# Shaping a minibinder against an RNA 2',3'-cyclic phosphodiesterase

The binder covered a surface of aromatic side chains, histidines and threonines, bordered by arginine-rich loops, on an RNA 2',3'-cyclic phosphodiesterase from Gammaproteobacteria. Nothing was measured at the bench: the structures were predicted, and every effect was judged from the computed interface.

Target sequence: MSDSRAFFALWPDLEVRRQIARVGRSLNGCGGRMLQPQDLHLTLCFLGDLDAQRRRCVEAVADSFSAAPVVLQIDRIDQFPRARIFWVGPLGSPPSLITLHDRLSRALQSCGFAPETRAFTPHLTLYRKAQRVEPGRIDPPIRWLAESLTLACAVGGPSGAPSYRILNEWSLRGL

Starting binder, 78 residues: MLTEEQRERMEAAYDAIYDYFSPDEIIMNGGGALNLEDPDSYDSPAFKAALAEALPDYSPEDIAELARIMKEEAEENE

Computed backbone of the complex, before any changes:
């Protein structure tokens, strides 16, 4: 059995989701469609197709992965205009998050995943099919203590909104 | 050369394919549902599933025109 469209991510808890969704509802001028709160996440590494061997490999990597929880301040509103994606994220790419991404990406190479060639821009997608708007700030910032590493996959969704299936989760304990 | 009706059909197909993919997949493809520089993206099961739903009985010419529309749309949103 294989899973397609798999990825590792940080998935916000209910309180953080609610705060981000509140920001999204206040931004009704950007057009497009807002993601459901349960679908909000910050992708660390996209994997693609996982056959049984690769799935066992990535889960073994996560089993032995040691990293502390990450404290995030979600204070930036921006977009990827070519992708028509409106998003929120931390300003300045926090060093602990960059280190988490880099370490995980390096560890996953032992499972046959090529290194990502594009720069890592931490973000949580908030709207799809959004119009171009000016960047903004969230004040006060939304504080998020990310304590879990999630393995998930995207599944096809009705009306063009994909849903997600959680495959596994690991605690970030880092000691 | 596409008629107006044929172009409208291709644009609707593009929009449906866009909606099939997750935000991460769209970002990886440079703003389109296809990575125009990677021929393997046209063979992926996810793309084929989205294409078959959006544009049954497609031809190679349809794929070429769809890629052109995707590139055009991505450039307009820059």
């Amino acid at each position: 059995m294989s899973d397609s469209r798999a990825f590792f991510a940080l998935w916000p808890d209910l309180e953080v989701r609610r705060q981000i969704a509140r920001v999204g509802r206040s931004l009704n001028g950007c057009g497009g469609r807002m993601l459901q709160p349960q679908d909000l996440h910050l992708t660390l590494c996209f994997l693609g197709d996982l056959d049984a061997q690769r799935r066992r490999c990535v889960e073994a990597v996560a089993d032995s992965f040691s990293a502390a929880p990450v404290v995030l301040q979600i204070d930036r509103i921006d977009q990827f205009p070519r992708a028509r994606i409106f998003w929120v994220g931390p300003l300045g790419s926090p060093p602990s998050l960059i280190t988490l991404h880099d370490r995980l990406s390096r560890a996953l190479q032992s499972c046959g995943f090529a290194p990502e060639t594009r720069a890592f821009t931490p973000h949580l997608t908030l709207y799809r099919k959004a119009q171009r708007v000016e960047p903004g700030r969230i004040d006060p910032p939304i504080r998020w203590l990310a304590e879990s590493l999630t393995l998930a996959c995207a599944v096809g969704g009705p009306s063009g909104a994909p849903s997600y299936r959680i495959l596994n989760e690991w605690s970030l304990r880092g000691l | 050369m596409l008629t107006e009706e044929q172009r409208e059909r291709m644009e609707a197909a593009y929009d449906a394919i866009y909606d099939y993919f997750s935000p991460d997949e769209i970002i990886m493809n440079g703003g389109g549902a296809l990575n125009l520089e990677d021929p393997d993206s046209y063979d992926s099961p996810a793309f084929k599933a989205a294409l078959a739903e959006a544009l049954p009985d497609y031809s190679p010419e349809d794929i070429a025109e769809l890629a052109r529309i995707m590139k055009e749309e991505a450039e307009e949103n820059e």

Each round mutated the incumbent, meaning the best binder up to that point. Mutations always refer to the binder, and because several were made together, explanations for any one of them are inferences.

## Helix 1, helix 2 and the binder's tail

Round 1 introduced p.Tyr18Phe + p.Glu78His, which was computed to be favorable. Tyr18, in helix 1, had rested against target Ala83, Arg84 and Lys129 while hydrogen bonding to the Ala83 backbone. Phenylalanine gave up that bond but kept the packing and a backbone hydrogen bond to target Arg128, so the hydroxyl appeared dispensable.

Terminal residue 78 only grazed target Arg82 in either form. Elsewhere, binder Ser41 gained a hydrogen bond to target Arg118, although these changes did not clearly explain the gain. This variant became the incumbent.

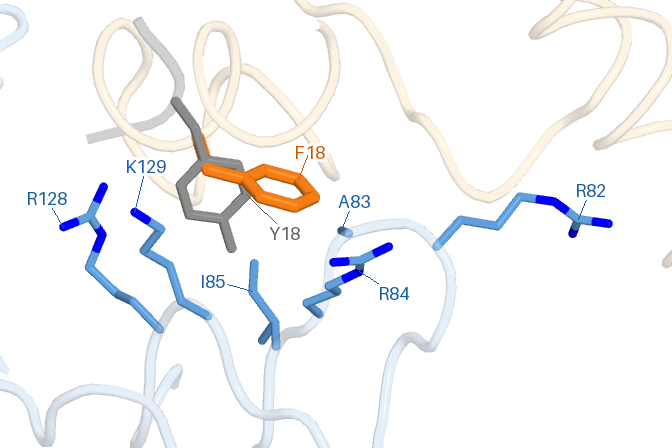
The p.Tyr18Phe site near target Ala83, Arg84, Arg128 and Lys129, with the old side chain in gray, the new one in orange and target residues in blue. Dashes in these pictures mark polar contacts in a single prediction; only those that persist from model to model count as bonds in the text.

In round 2, p.Glu25Leu + p.Asn29His + p.Ala33Val was strongly disfavored by the calculation, which found no reliable binding arrangement. Glu25, in helix 2, had formed a salt bridge with target Arg5 and leaned on target Phe46. In the following loop, Asn29 had hydrogen bonded to target Arg118, and Ala33 had also touched Phe46. Leucine cannot pair with arginine's charge, but any of the three mutations could have been responsible.

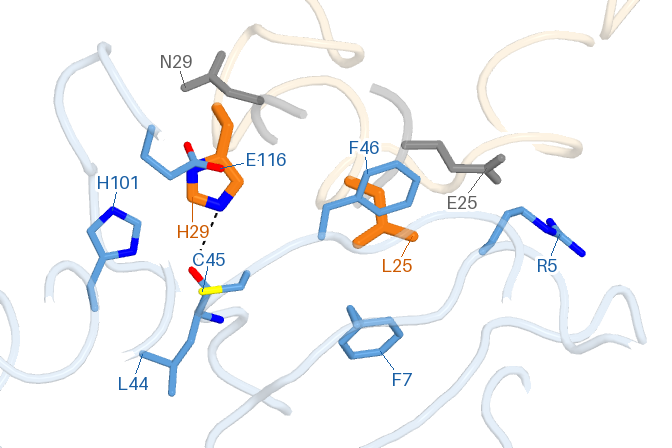
Mutations p.Asn29His and p.Glu25Leu, with target Arg5, Phe46 and Glu116 among the residues drawn.

Round 3 brought p.Gly31Lys + p.Asn77Asp and was computed to be essentially neutral. Loop position 31 stayed peripheral, trading a faint contact around target Phe46 for one with Ala114. In helix 5, Asp77 replaced a backbone hydrogen bond to target Arg82 with salt bridges to Arg82 and Arg132. Exposed ion pairs compete with water and often add little, which may explain why the incumbent stayed.

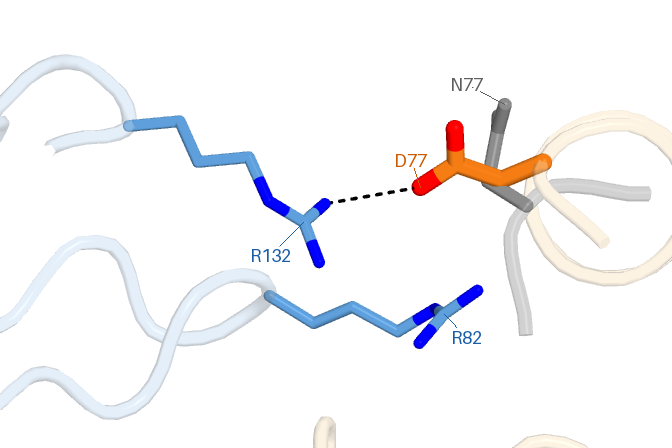
The p.Asn77Asp site beside target Arg82 and Arg132, with the old binder superimposed on the new pose.

With p.Glu11Trp + p.Glu25Lys + p.Ala74Ser, the binder of round 4 was predicted to bind far more weakly. No dependable complex emerged. The mutations removed the acids that had paired with target Arg84 (Glu11) and Arg5 (Glu25), and altered Ala74, which had sat against target Arg82. A lysine facing Arg5 would plausibly have turned attraction into repulsion.

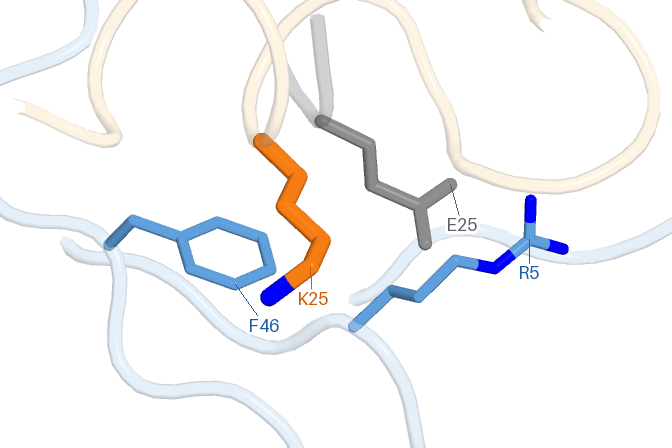
Binder mutation p.Glu25Lys alongside target Arg5 and Phe46.

The calculation disfavored round 5, p.Ala33Ile + p.Ala74Glu. Isoleucine lost the contact that the smaller Ala33 had made with target Phe46. Glu74 gained a salt bridge to target Arg82 but no longer made the backbone hydrogen bond to it, and binder Ser41 let go of target Arg118. An added charge pair was evidently not enough to offset the other changes.

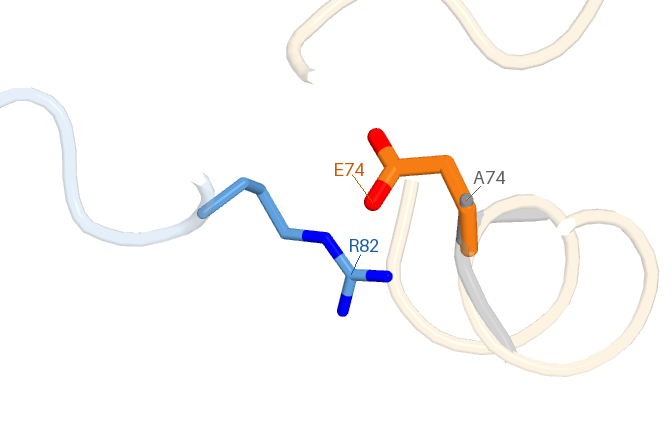
Binder mutation p.Ala74Glu next to target Arg82.

## The target's Phe80 patch and neighboring loops

Round 6 combined p.Ile27Trp + p.Ala74Gly and was computed to be highly unfavorable. Ile27, in helix 2, had nestled against target Phe80, Ala83 and Ile85. Tryptophan kept Phe80 but lay toward Arg118 and His123, while binder Ile26 lost its contact with target Ile85. The indole may have been too large for the original seat. Gly74, meanwhile, scarcely reached target Arg82, and glycine also tends to destabilize helices.

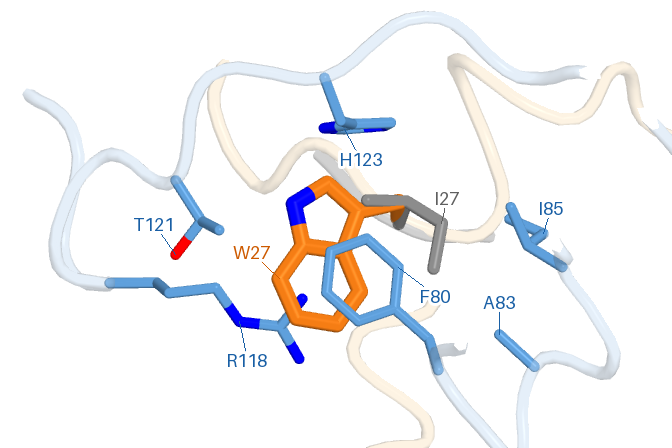
The p.Ile27Trp site among target Phe80, Ala83, Ile85, Arg118 and His123.

For round 7, p.Tyr14Arg + p.Asp15Thr + p.Glu37Asp gave much weaker predicted binding, with no trustworthy pose. Tyr14 and Asp15 had only brushed the target, whereas loop residue Glu37 had packed against target Phe80 and Arg82 and hydrogen bonded to the backbone of Arg82 and Ala83. Aspartate keeps the charge but is one carbon shorter, so it may have fallen short of those backbone groups. The other two mutations also made helix 1 more positive beside a basic surface.

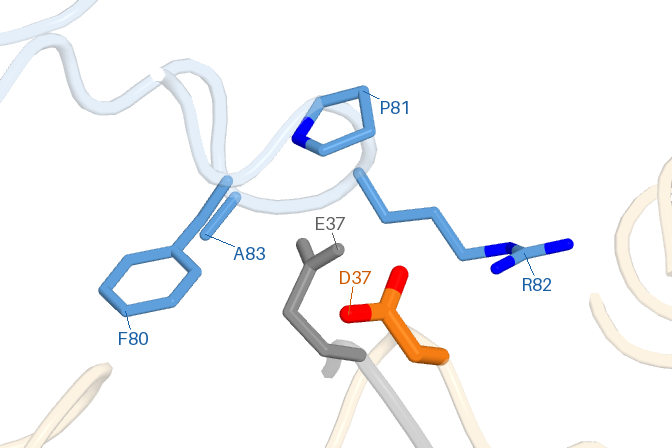
The p.Glu37Asp site by target Phe80, Pro81, Arg82 and Ala83, with the variant overlaid on the earlier design's pose.

Round 8, p.Phe18Asn + p.Glu25Trp + p.Gly31Ser, was computed to be unfavorable. The small, polar Asn18 still touched target Lys129 but lost the packing on Ala83 and Arg84. Trp25 retained target Phe46 without the Arg5 salt bridge, and Ser31 picked up target Phe113. A complex was still modelled, so losing Glu25 did not by itself abolish the pose.

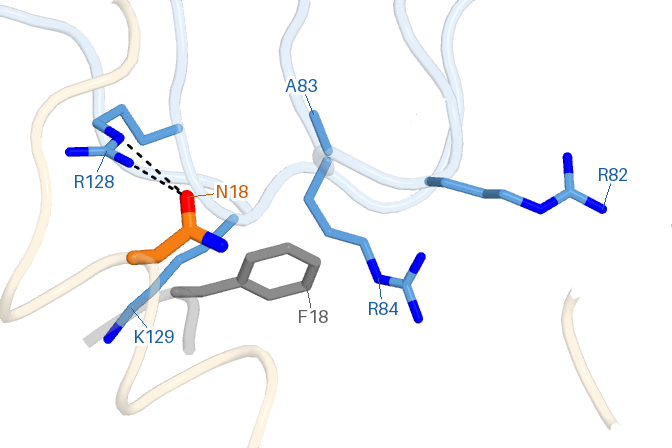
Binder mutation p.Phe18Asn near target Ala83, Arg84, Arg128 and Lys129.

Round 9's variant, p.Asn29Tyr + p.Gly31Met, was predicted to bind more weakly. Asn29 had lain against target Glu116 and Arg118, hydrogen bonding to the latter. Tyrosine made only a glancing contact with target Phe46, and Met31 found no consistent partner. Binder Asp38 also lost its salt bridge to Arg118, suggesting that the larger side chains had loosened this loop's hold.

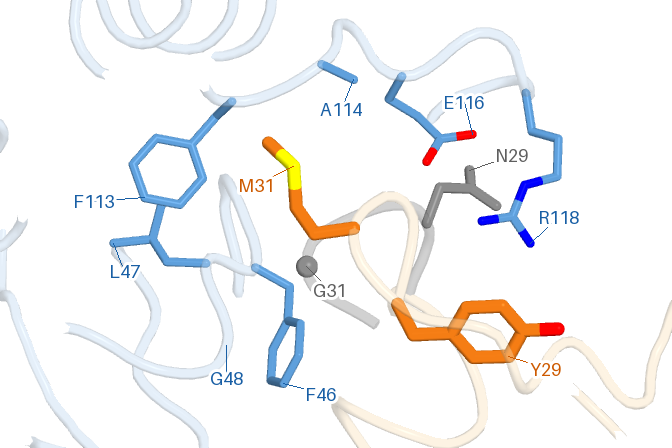
Mutations p.Asn29Tyr and p.Gly31Met, with target Phe46, Phe113, Glu116 and Arg118 nearby.

The pair in round 10, p.Asp19Trp + p.Glu37His, was heavily disfavored by the calculation and yielded no credible pose. Asp19, in helix 1, had formed a salt bridge with target Lys129, which tryptophan cannot do. Histidine at 37 lacked the carboxylate that had met the backbone of target Arg82 and Ala83. Either loss could have mattered.

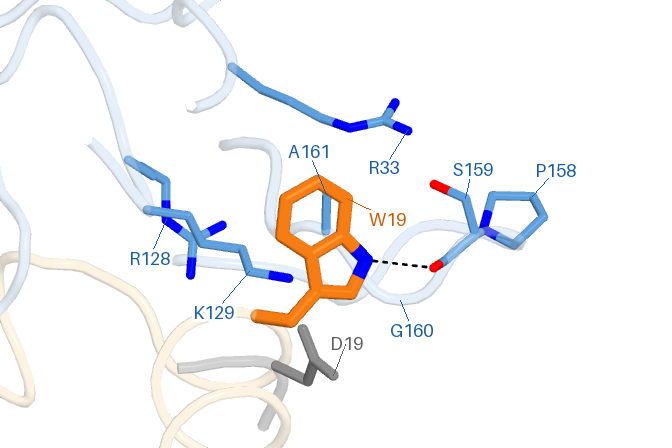
The p.Asp19Trp site, with target Arg33, Arg128 and Lys129 among its surroundings.

## Helix 2 and the loop that follows

In round 11, p.Ile27Thr + p.His78Ala was predicted to bind more tightly. Thr27 gave up target Ala83, kept the packing on Phe80 and Ile85, and added a hydrogen bond to His123. Threonine branches like isoleucine but is smaller and carries a hydroxyl, which seemed to suit this boundary between nonpolar and polar surface.

Binder Asn29 also gained a hydrogen bond to the backbone of target Ala119. Residue 78 remained marginal, making position 27 the likelier contributor. Both mutations passed into the new incumbent.

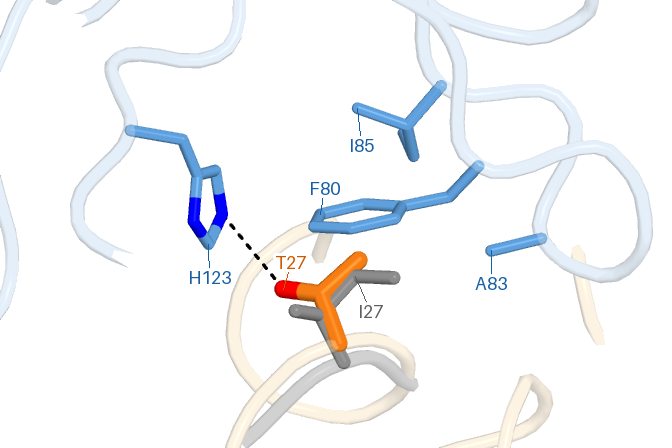
Binder mutation p.Ile27Thr among target Phe80, Ala83, Ile85 and His123.

Round 12 tested p.Pro23Phe + p.Asn29Gln, which was computed to be very unfavorable. Pro23, at the start of helix 2, had fitted against target Ile85, Thr125 and Pro162. The binder shifted, with Phe23 instead meeting target Phe80, Ala83, Ile85 and His123. Gln29 held on to target Glu116 but lost Arg118 and Ala119, and binder Phe18 came away from target Arg84 and Lys129. The ring probably could not fit where proline had sat.

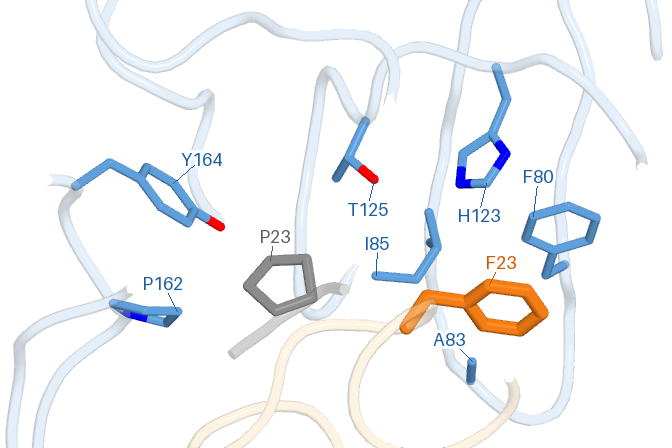
The p.Pro23Phe site, with target Phe80, Ile85, His123, Thr125 and Pro162.

Much weaker binding was predicted for p.Tyr20Asn + p.Glu37Val in round 13, and the pose could not be determined. Tyr20 had made only slight contact with target Arg5, though it may have supported the binder's fold. Valine at 37 had neither the reach nor the oxygens to reproduce glutamate's hydrogen bonds to the backbone of target Arg82 and Ala83.

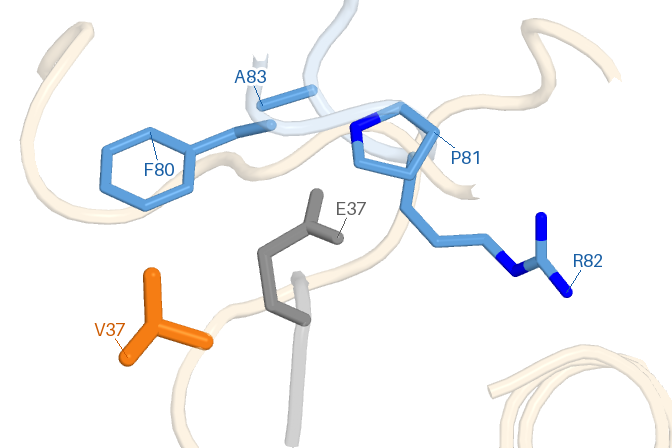
Binder mutation p.Glu37Val beside target Phe80, Pro81, Arg82 and Ala83, with the variant placed on the earlier design's pose.

The calculation strongly disfavored round 14, p.Pro23Tyr + p.Glu37Pro, and gave no convincing complex. Tyrosine put another large ring where proline had met target Thr125 and Pro162, while Pro37 removed the carboxylate and constrained the loop. Four different replacements of Glu37 had now coincided with loss of the pose, a suggestive pattern even though none was made alone.

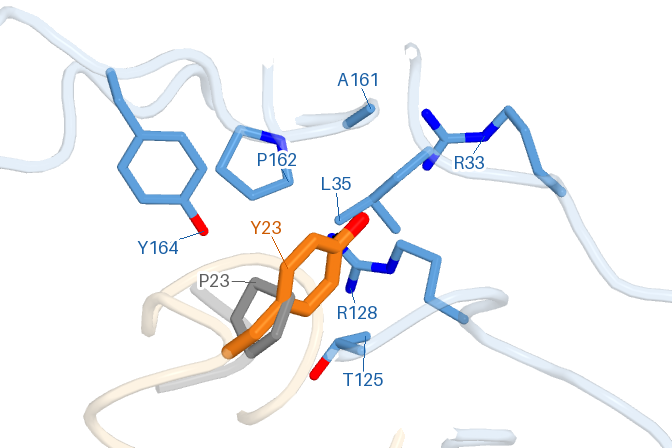
The p.Pro23Tyr site near target Thr125, Arg128, Pro162 and Tyr164.

In round 15, p.Glu25Leu + p.Thr27Arg was computed to be sharply unfavorable, again without a settled pose. Leucine removed the salt bridge to target Arg5. Arginine put a long, positive side chain where threonine had fitted against target Phe80, Ile85 and His123. As with tryptophan there, excess size was a plausible problem.

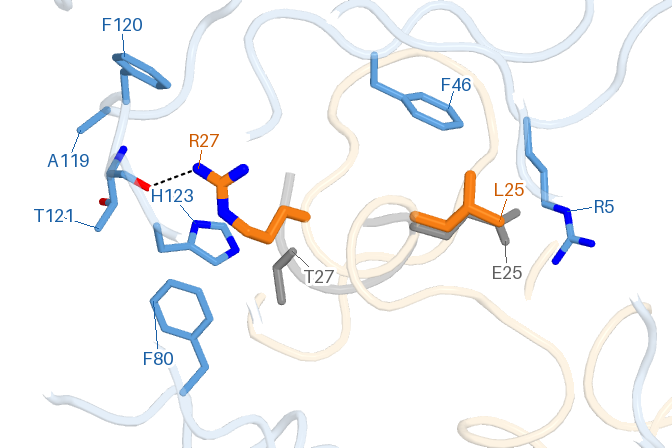
Mutations p.Thr27Arg and p.Glu25Leu, with target Arg5, Phe46, Phe80 and His123.

## The target's Phe46 patch and basic rim

Round 16 introduced p.Phe18Leu + p.Met28Phe + p.Pro39Ile and was favored by the calculation. Met28, just after helix 2, had touched target Thr43 and Phe46. Phenylalanine kept both and extended to Leu44, Glu116 and Phe120, apparently filling a partly aromatic site more completely.

Ile39, in helix 3, packed against target Arg82, where proline had made no lasting contact. Leu18 lost target Ala83 but still lay along Arg84 and Lys129, whose side chains have nonpolar stems. Phe28 showed the broadest change, but the credit could not be divided. All three mutations were carried forward.

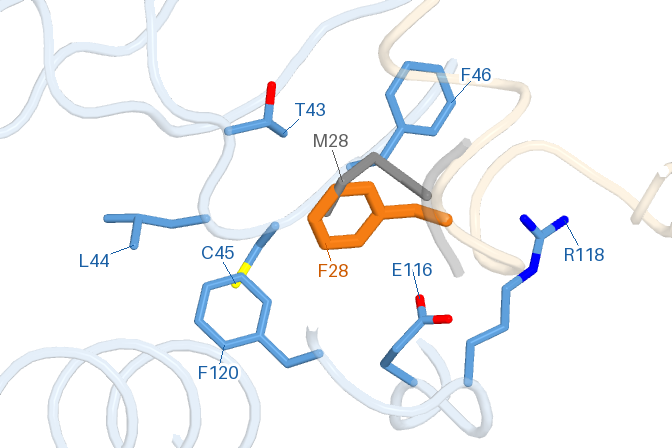
Binder mutation p.Met28Phe among target Thr43, Leu44, Phe46, Glu116 and Phe120.

Predicted binding was about unchanged by p.Asp15Glu + p.Ala46Glu in round 17. Either acid at position 15 formed a salt bridge with target Lys129, and binder position 46, in helix 4, stayed clear of the target. Contacts around target Glu116 rearranged without evident benefit, so the incumbent was retained.

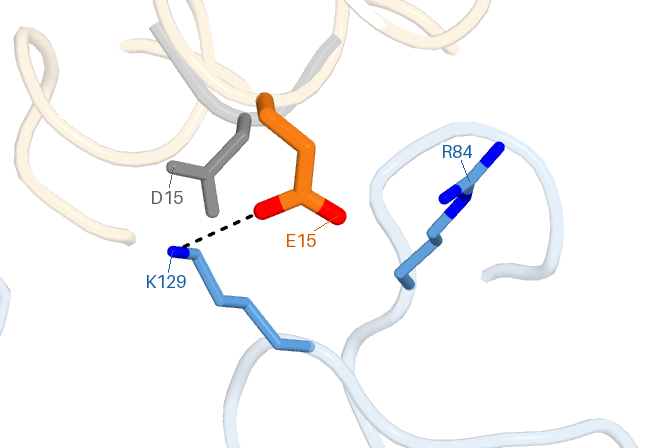
Binder mutation p.Asp15Glu near target Arg84 and Lys129.

## The whole interface

The best design came from round 16 and carried p.Tyr18Leu + p.Ile27Thr + p.Met28Phe + p.Pro39Ile + p.Glu78Ala relative to the start. It was predicted to bind far more tightly than the starting binder, with a confidently modelled interface.

Final sequence: MLTEEQRERMEAAYDAILDYFSPDEITFNGGGALNLEDIDSYDSPAFKAALAEALPDYSPEDIAELARIMKEEAEENA

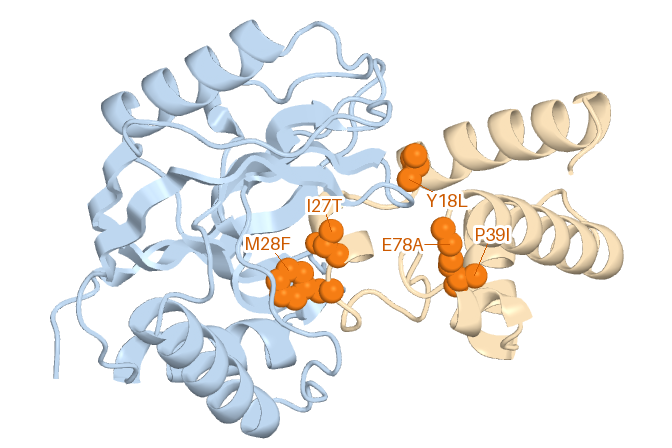
The final complex, with the target in pale blue, the binder in pale orange and side chains that differ from the start as orange spheres.

At the center, the predictions favored a compact proline at binder position 23, a small branched threonine at 27 and an aromatic ring at 28. In the final model, Thr27 packed against target Phe80 and His123 without its earlier hydrogen bond, so fit may have mattered as much as polarity. Binder Asp24, never mutated, hydrogen bonded to target His41, Thr43 and Tyr164, while Asn29 held the target loop from Glu116 to Arg118.

Around the rim, the predictions favored keeping Glu37 against the backbone of target Arg82 and Ala83, Glu25 against target Arg5, and acids at 11, 15 and 19 facing target Arg84 and Lys129. Nonpolar side chains at binder positions 18 and 39 suited the stems of the target's basic residues.

Variants with bulky residues at 23 or 27, larger ones at 29 or 33, or replacements for Glu25 or Glu37 were all disfavored, though always in combination with other mutations. Extra acids near the tail brought no computed gain. Overall, the predictions favored close-fitting central side chains, with the existing rim acids kept within reach of their partners.